The target was an Hpt domain protein from Rhodobacterales.

Target sequence: MIDWARVRELQDEIGADDFGEIVEVFMEEVEAAIGALPDADKGSELEELMHLIKGCAWNLGFRELGKLCAAGEAAAEAGNGGSVDIDAVMQAFEAAQKVFTEGLQEQRVA

Starting binder sequence: SMEFLKRTAGFAVGIIMRFAERTGKPVTEEDVEEIAEEVIEEVKGIEDEEEATQKGFLLMMEKVKELAKAKQ

Structure prediction before any mutation:
Amino acid sequence: MIDWARVRELQDEIGADDFGEIVEVFMEEVEAAIGALPDADKGSELEELMHLIKGCAWNLGFRELGKLCAAGEAAAEAGNGGSVDIDAVMQAFEAAQKVFTEGLQEQRVA
Amino acid sequence: SMEFLKRTAGFAVGIIMRFAERTGKPVTEEDVEEIAEEVIEEVKGIEDEEEATQKGFLLMMEKVKELAKAKQ
Repeated sequence: MIDWARVRELQDEIGADDFGEIVEVFMEEVEAAIGALPDADKGSELEELMHLIKGCAWNLGFRELGKLCAAGEAAAEAGNGGSVDIDAVMQAFEAAQKVFTEGLQEQRVA
Repeated sequence: SMEFLKRTAGFAVGIIMRFAERTGKPVTEEDVEEIAEEVIEEVKGIEDEEEATQKGFLLMMEKVKELAKAKQ
């Protein structure tokens, strides 16, 4: 579910002082995009939101969220945005966020 | 594709500007946009979009942090 090798790469390259802040910025961007999904048109607005969430997911190692949003972006670009399962995207983010937060706590305890 | 990279880099600029504002890094949006153009050229050989996105973001952050140090 979470690509922990990617998470560690981000931690190591960005540094401990900045890692938390960059993660918070990513999370805030995804939360805002998720909140906009119900009201987005199924064309360019949906496509843009899918692209944004995909980029965030790939950087954070949220592999399943990234796959869903890559497919959603492609569908919206092709005129098939109505086929995108918005609830599935929202649920994938919530699940990934929970696993991510718990996994970071385990790293601290270990 | 260059189209994917430019678009992905544009989003990354926004992320980094919000990060810089929160942490007090003395970089401008113009600074970060120039770094993005440089990074696009460094990752354009990576065909896998996920890999290009991941590597591109790390390179941008590295260059932004070095620029911020130079301005301090």

All structures and effects on binding described here were predicted computationally, and none was measured.

The F11D variant was set against the starting binder, and its predicted binding was found to be superior. In the binder's first helix, F11 had rested against target L52 and C56. The aspartate retained only L52, while binder T8 gained a hydrogen bond to target H51. Removing the bulky ring may have let the helix settle closer to that histidine, although the contacts did not establish a cause. This variant became the parent sequence.

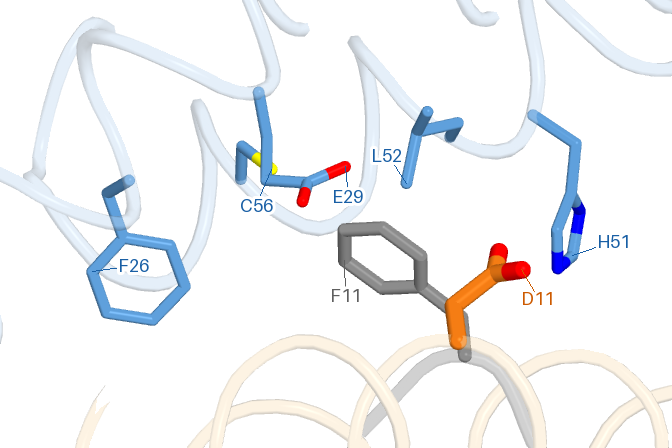
F11D near target H51, L52 and C56, with the old side chain in gray, the new one in orange and target residues in blue. Only one of the repeated predictions is pictured each time, with dashes for its possible hydrogen bonds; the text follows the consensus of the predictions, so the two can differ.

The binder was next altered by R7Q, and its modelled grip on the target was kept as it was. Glutamine gave up the arginine's salt bridges to target E47 and E73 but still lay against H51. The bridges apparently contributed little, as is common where water competes for charged groups. The mutation was not retained.

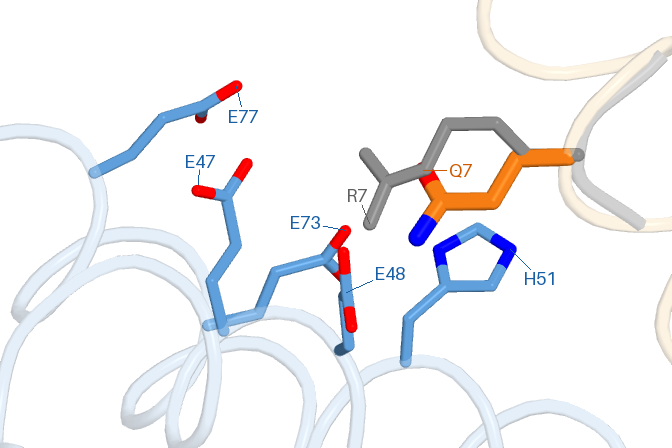
R7Q beside target E47, H51 and E73.

After R7S+T53Q, predicted binding deteriorated. Serine lost the same salt bridges but formed a hydrogen bond to target H51. In the binder's third helix, Q53 preserved the threonine's contact with target W58 and also reached the backbone of G55. Since the bridges had seemed dispensable, the cost may have come from the shortness of serine or from accommodating the longer glutamine. Both mutations were discarded.

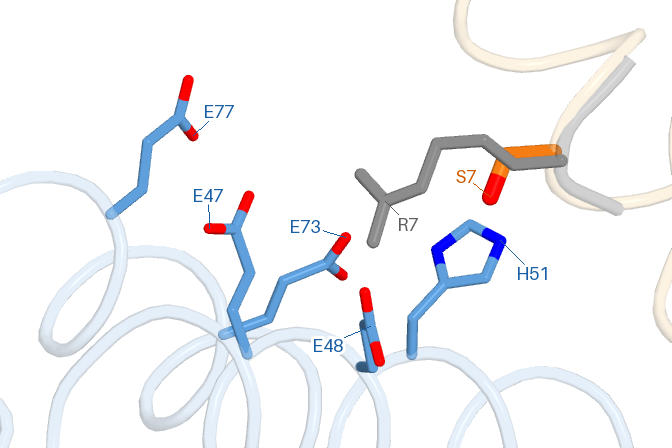
R7S with target E47, H51 and E73.

The E50M variant was predicted to leave the binder just as able to bind the target. Glutamate and methionine both lay against target W58, and the more hydrophobic side chain found no additional partner. The parent sequence was unchanged.

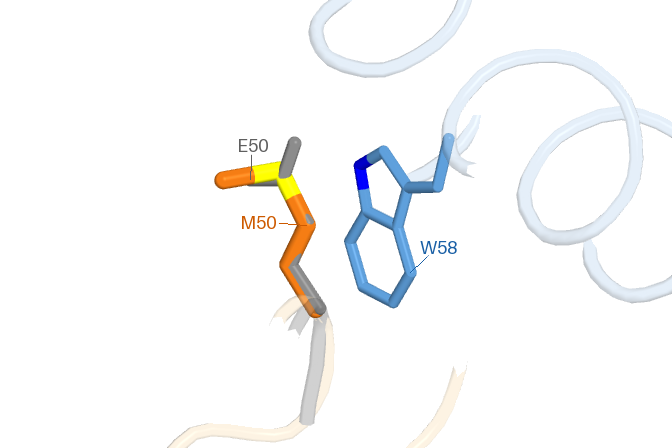
E50M next to target W58.

When K65F was compared with the parent sequence, its computed binding was indistinguishable. Near the end of the third helix, the lysine had formed a salt bridge with target D18 and a hydrogen bond to the backbone of I14. Phenylalanine replaced these with nonpolar contact to I14, while binder M61 lost touch with target I22. Gains and losses may have cancelled, and the lysine was kept.

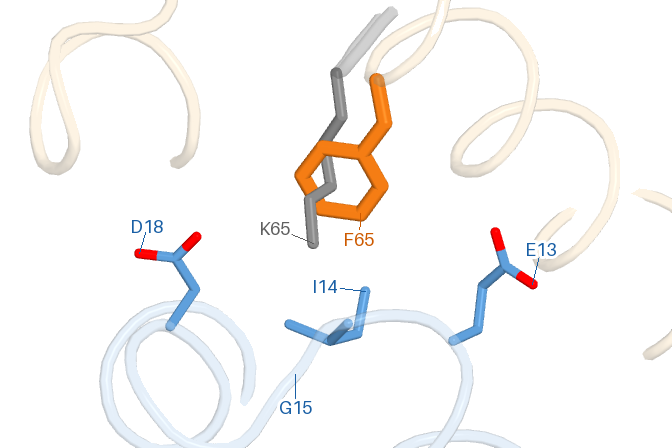
K65F near target E13, I14 and D18.

The binder was altered by F57Q, which loosened its predicted grip. From the middle of the third helix, F57 had contacted target L10, I22, F26 and N59, a largely hydrophobic group. Glutamine reached only F26 and N59, and binder Q54 and L58 also lost interactions with target R6. A flexible, polar side chain was probably a poor substitute for the ring on this surface, and the variant was rejected.

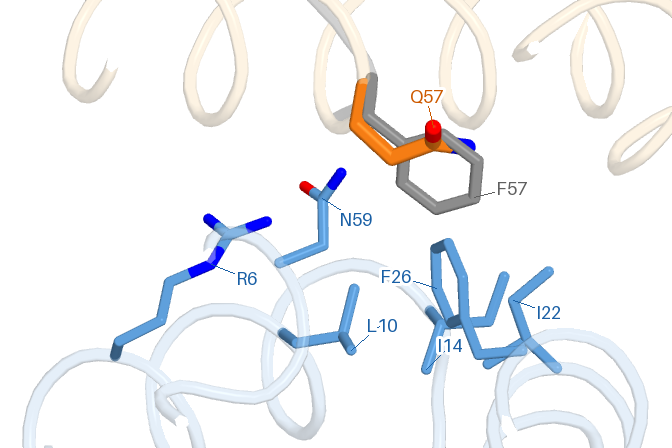
F57Q among target L10, I22, F26 and N59.

Modelled binding after R22V remained comparable. The arginine, late in the first helix, had bridged to target E21 and E28 and touched V25, whereas valine only grazed E21. As at binder position 7, salt bridges could apparently be spared, but their removal offered no advantage and was not carried forward.

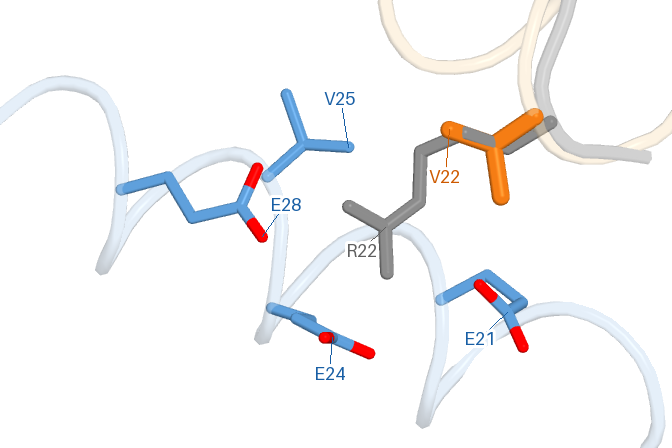
R22V facing target E21, V25 and E28.

The Q54M+F57W variant was predicted to leave the binder far less able to bind. Methionine stayed near target R6 and W58 but lacked the hydrogen bonds that binder Q54 had made with them. Tryptophan, despite its size, lost target L10 and I22, suggesting that the larger ring could not sit as phenylalanine did. Either change could have contributed to the large decline, and neither was kept.

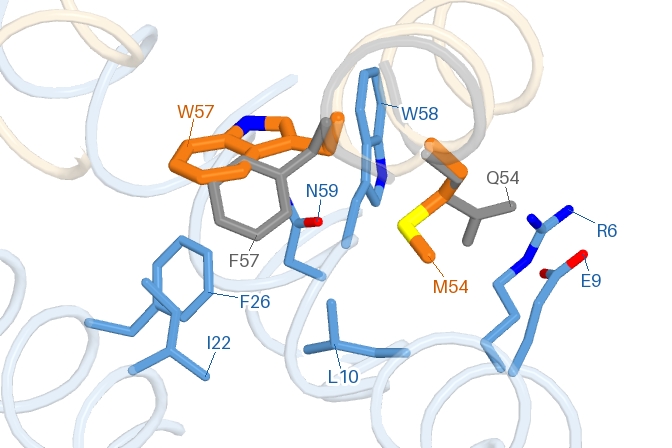
Q54M+F57W with target R6, L10, I22, F26, W58 and N59.

Set against the parent sequence, D11E showed indistinguishable predicted binding. The longer acid retained target L52 and added a hydrogen bond to H51, while binder M61 lost its contact with target I22. The position seemed to accept either acidic side chain, and aspartate remained.

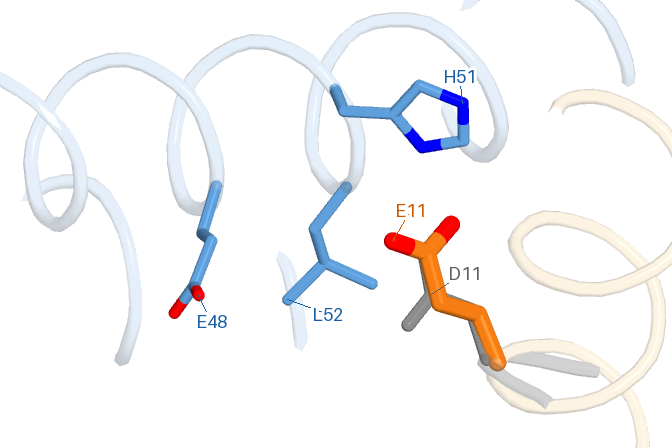
D11E beside target H51 and L52.

The binder was then altered by E50Q, and its computed grip stayed as it was. The amide rested on target W58 just as the acid had. Together with E50M, this suggested that the contact did not depend on charge. The mutation was set aside.

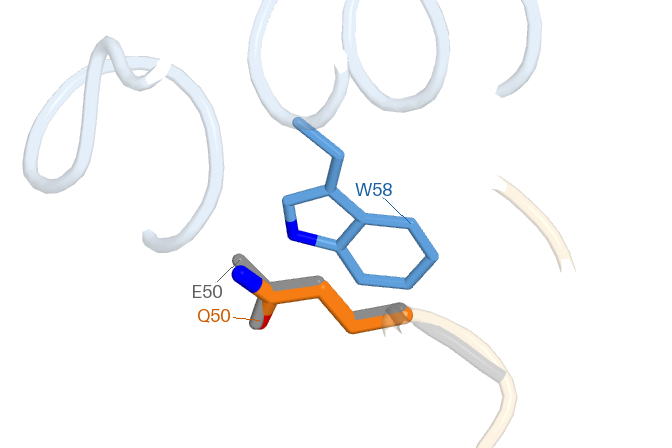
E50Q alongside target W58.

After R7Q+K65Q, predicted binding improved. Q7 again kept target H51 without the salt bridges. Q65 exchanged the lysine's interactions with target I14 and D18 for hydrogen bonds to the side chain and backbone of E13, a pairing suited to an amide. Elsewhere, binder F19 reached target I14, binder T23 reached target D18, and binder E49 bridged to target K54. Because R7Q alone had been neutral, K65Q was the likelier source of the gain, although the two might have acted together. Both entered the parent sequence.

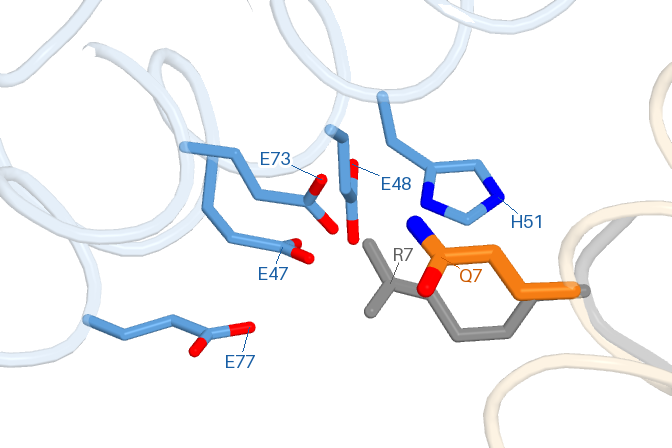
R7Q with target E47, E48, H51 and E73.

The I15F+F57Y+E62N variant was expected to leave the binder less able to bind. In the first helix, F15 added target I22 to the isoleucine's contacts with V25, F26 and E29. Y57, however, lost target L10 and I22, and N62 gave up a backbone hydrogen bond with target E13. The tyrosine's hydroxyl may have been unwelcome on the hydrophobic surface, but its effect could not be separated from the others. The variant was dropped.

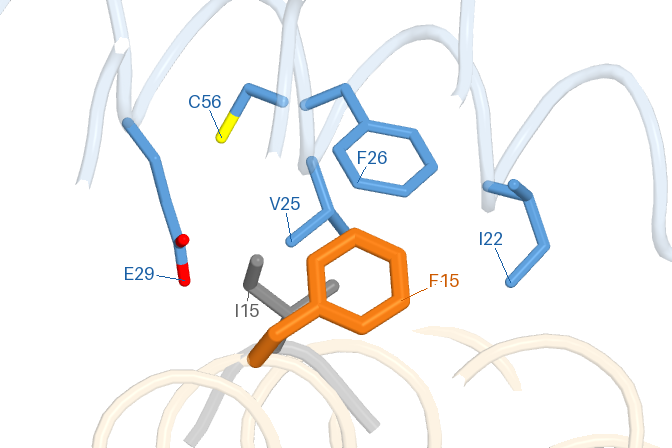
I15F among target I22, V25, F26 and E29.

When R18G+R22D+F57H was set against the parent sequence, its predicted binding was far inferior. Glycine removed the salt bridges from binder position 18 to target E28 and E29, and is also a poor helix former. D22 placed a negative charge near target E21 and E28, where arginine had been complementary. H57 formed a hydrogen bond to target N59 but lost L10, I22 and F26. Repulsion and lost hydrophobic contact plausibly compounded each other, and all three mutations were rejected.

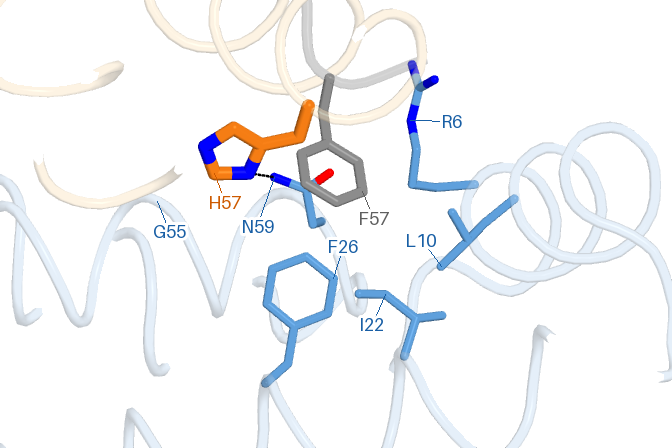
F57H with target L10, I22, F26 and N59.

The binder was altered by Q7K+R18K+Q65F, with its modelled grip left much as it was. K7 restored the salt bridges to target E47 and E73, while K18 kept target V25 and the bridge to E29 but lost E28. F65 traded hydrogen bonds with target E13 for contact with I14. Those hydrogen bonds were therefore apparently replaceable, at least in this combination. The parent sequence was retained.

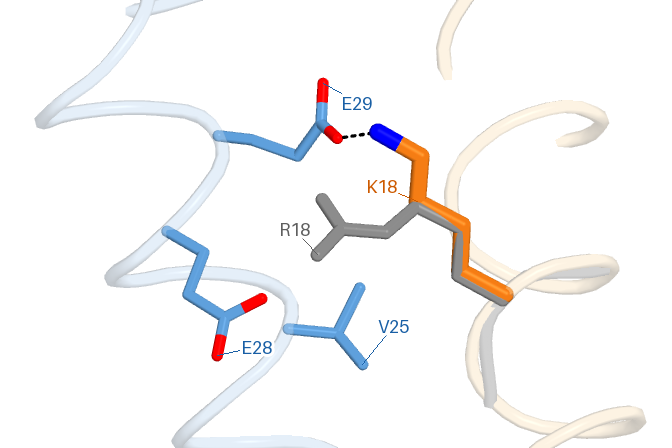
R18K facing target V25, E28 and E29.

Predicted binding after D11Y+I15A+E62N deteriorated. Tyrosine kept target L52, reached F26 and G55, and formed a hydrogen bond to N59. Alanine, however, lost target V25 and E29, N62 again lost the hydrogen bond with target E13, and binder F4 parted from target W58. The result was consistent with a ring being unhelpful at binder position 11, though the loss of bulk at position 15 could equally have been responsible. None of the mutations was adopted.

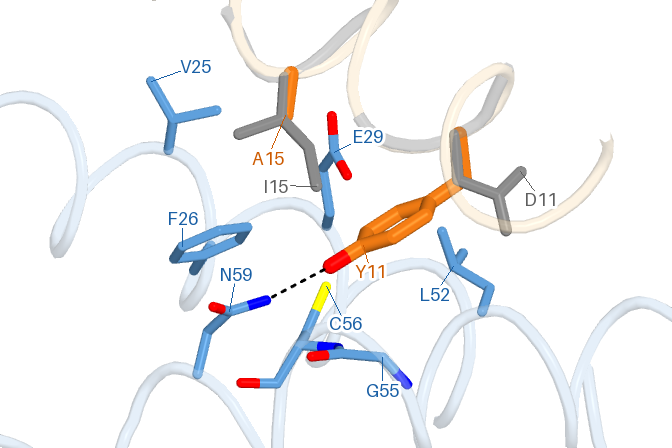
D11Y+I15A near target V25, F26, E29, L52 and N59.

The D11S+F57L variant was predicted to leave the binder less able to bind. Serine lost target L52 and only brushed H51. Leucine, although hydrophobic, lost target L10 and I22, as had every other replacement for binder F57. The shape of phenylalanine thus seemed to matter as well as its hydrophobicity, although serine may have shared in the decline. The variant was discarded.

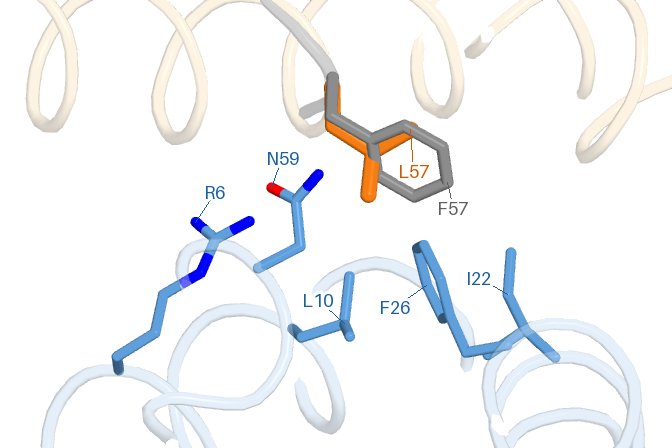
F57L among target L10, I22, F26 and N59.

The R18K+E50M+L58N variant was compared with the parent sequence, and its computed binding was superior. K18 kept target V25 and E29, and M50 now touched target R63 as well as W58. Binder L58 had lain against target R6, E9, L10 and E13, a mostly charged patch. Asparagine formed hydrogen bonds to R6 and the backbone of E9 while still touching E13, and so arguably suited this surface better. E50M had been neutral alone and R18K had appeared in a neutral combination, which pointed to L58N without isolating it. All three were carried into the parent sequence.

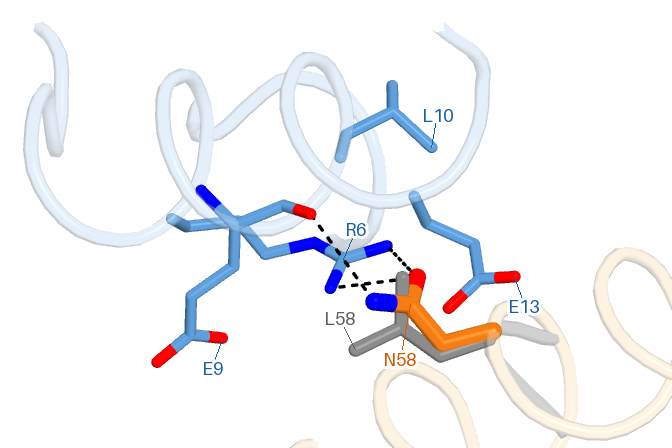
L58N beside target R6, E9, L10 and E13.

The binder was altered by E62D, and its predicted grip was unchanged. The shorter acid preserved both the backbone hydrogen bond with target E13 and the unfavorable proximity of two negative charges. Glutamate was therefore kept.

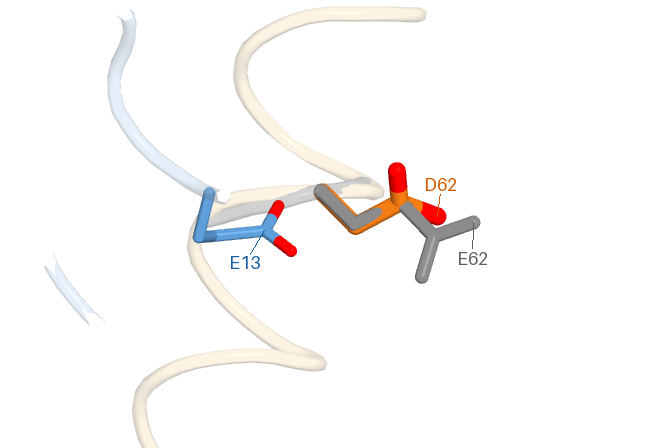
E62D next to target E13.

The best design overall carried R7Q+F11D+R18K+E50M+L58N+K65Q. Its predicted binding was far better than that of the starting binder, and its interface was modelled with confidence.

Final binder sequence: SMEFLKQTAGDAVGIIMKFAERTGKPVTEEDVEEIAEEVIEEVKGIEDEMEATQKGFNLMMEKVQELAKAKQ

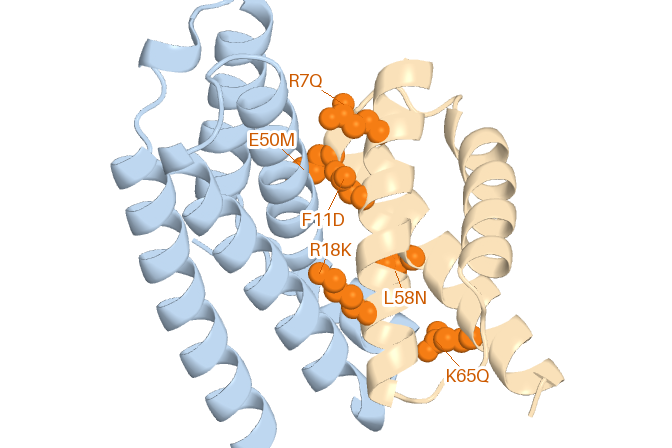
The final complex, with the target in pale blue, the binder in pale orange and side chains that differ from the start as orange spheres.

Taken together, the predictions favored a hydrophobic core bordered by polar side chains. The clearest requirement was phenylalanine at binder position 57, spanning target L10, I22, F26 and N59, since every variant that replaced it fared worse. Binder I15, F19 and M61 extended this core over target I14, I22, V25 and F26, while binder F4, E49, M50, T53 and Q54 surrounded target W58, though most of these were never tested individually. Near target H51 and L52, an acid at binder position 11 was preferred to phenylalanine. Amides at binder positions 54, 58 and 65 supplied hydrogen bonds to the target backbone at W58, E9 and E13, respectively, with support coming only from combined mutations.

The salt bridges from binder positions 7 and 22 appeared dispensable, and either lysine or arginine served at position 18, opposite target E29. The predictions argued chiefly against replacing binder F57. Less certainly, they also argued against shrinking binder I15 or R18 to a minimal side chain, removing the hydrogen bonds of binder Q54, or placing an acid opposite target E21 and E28.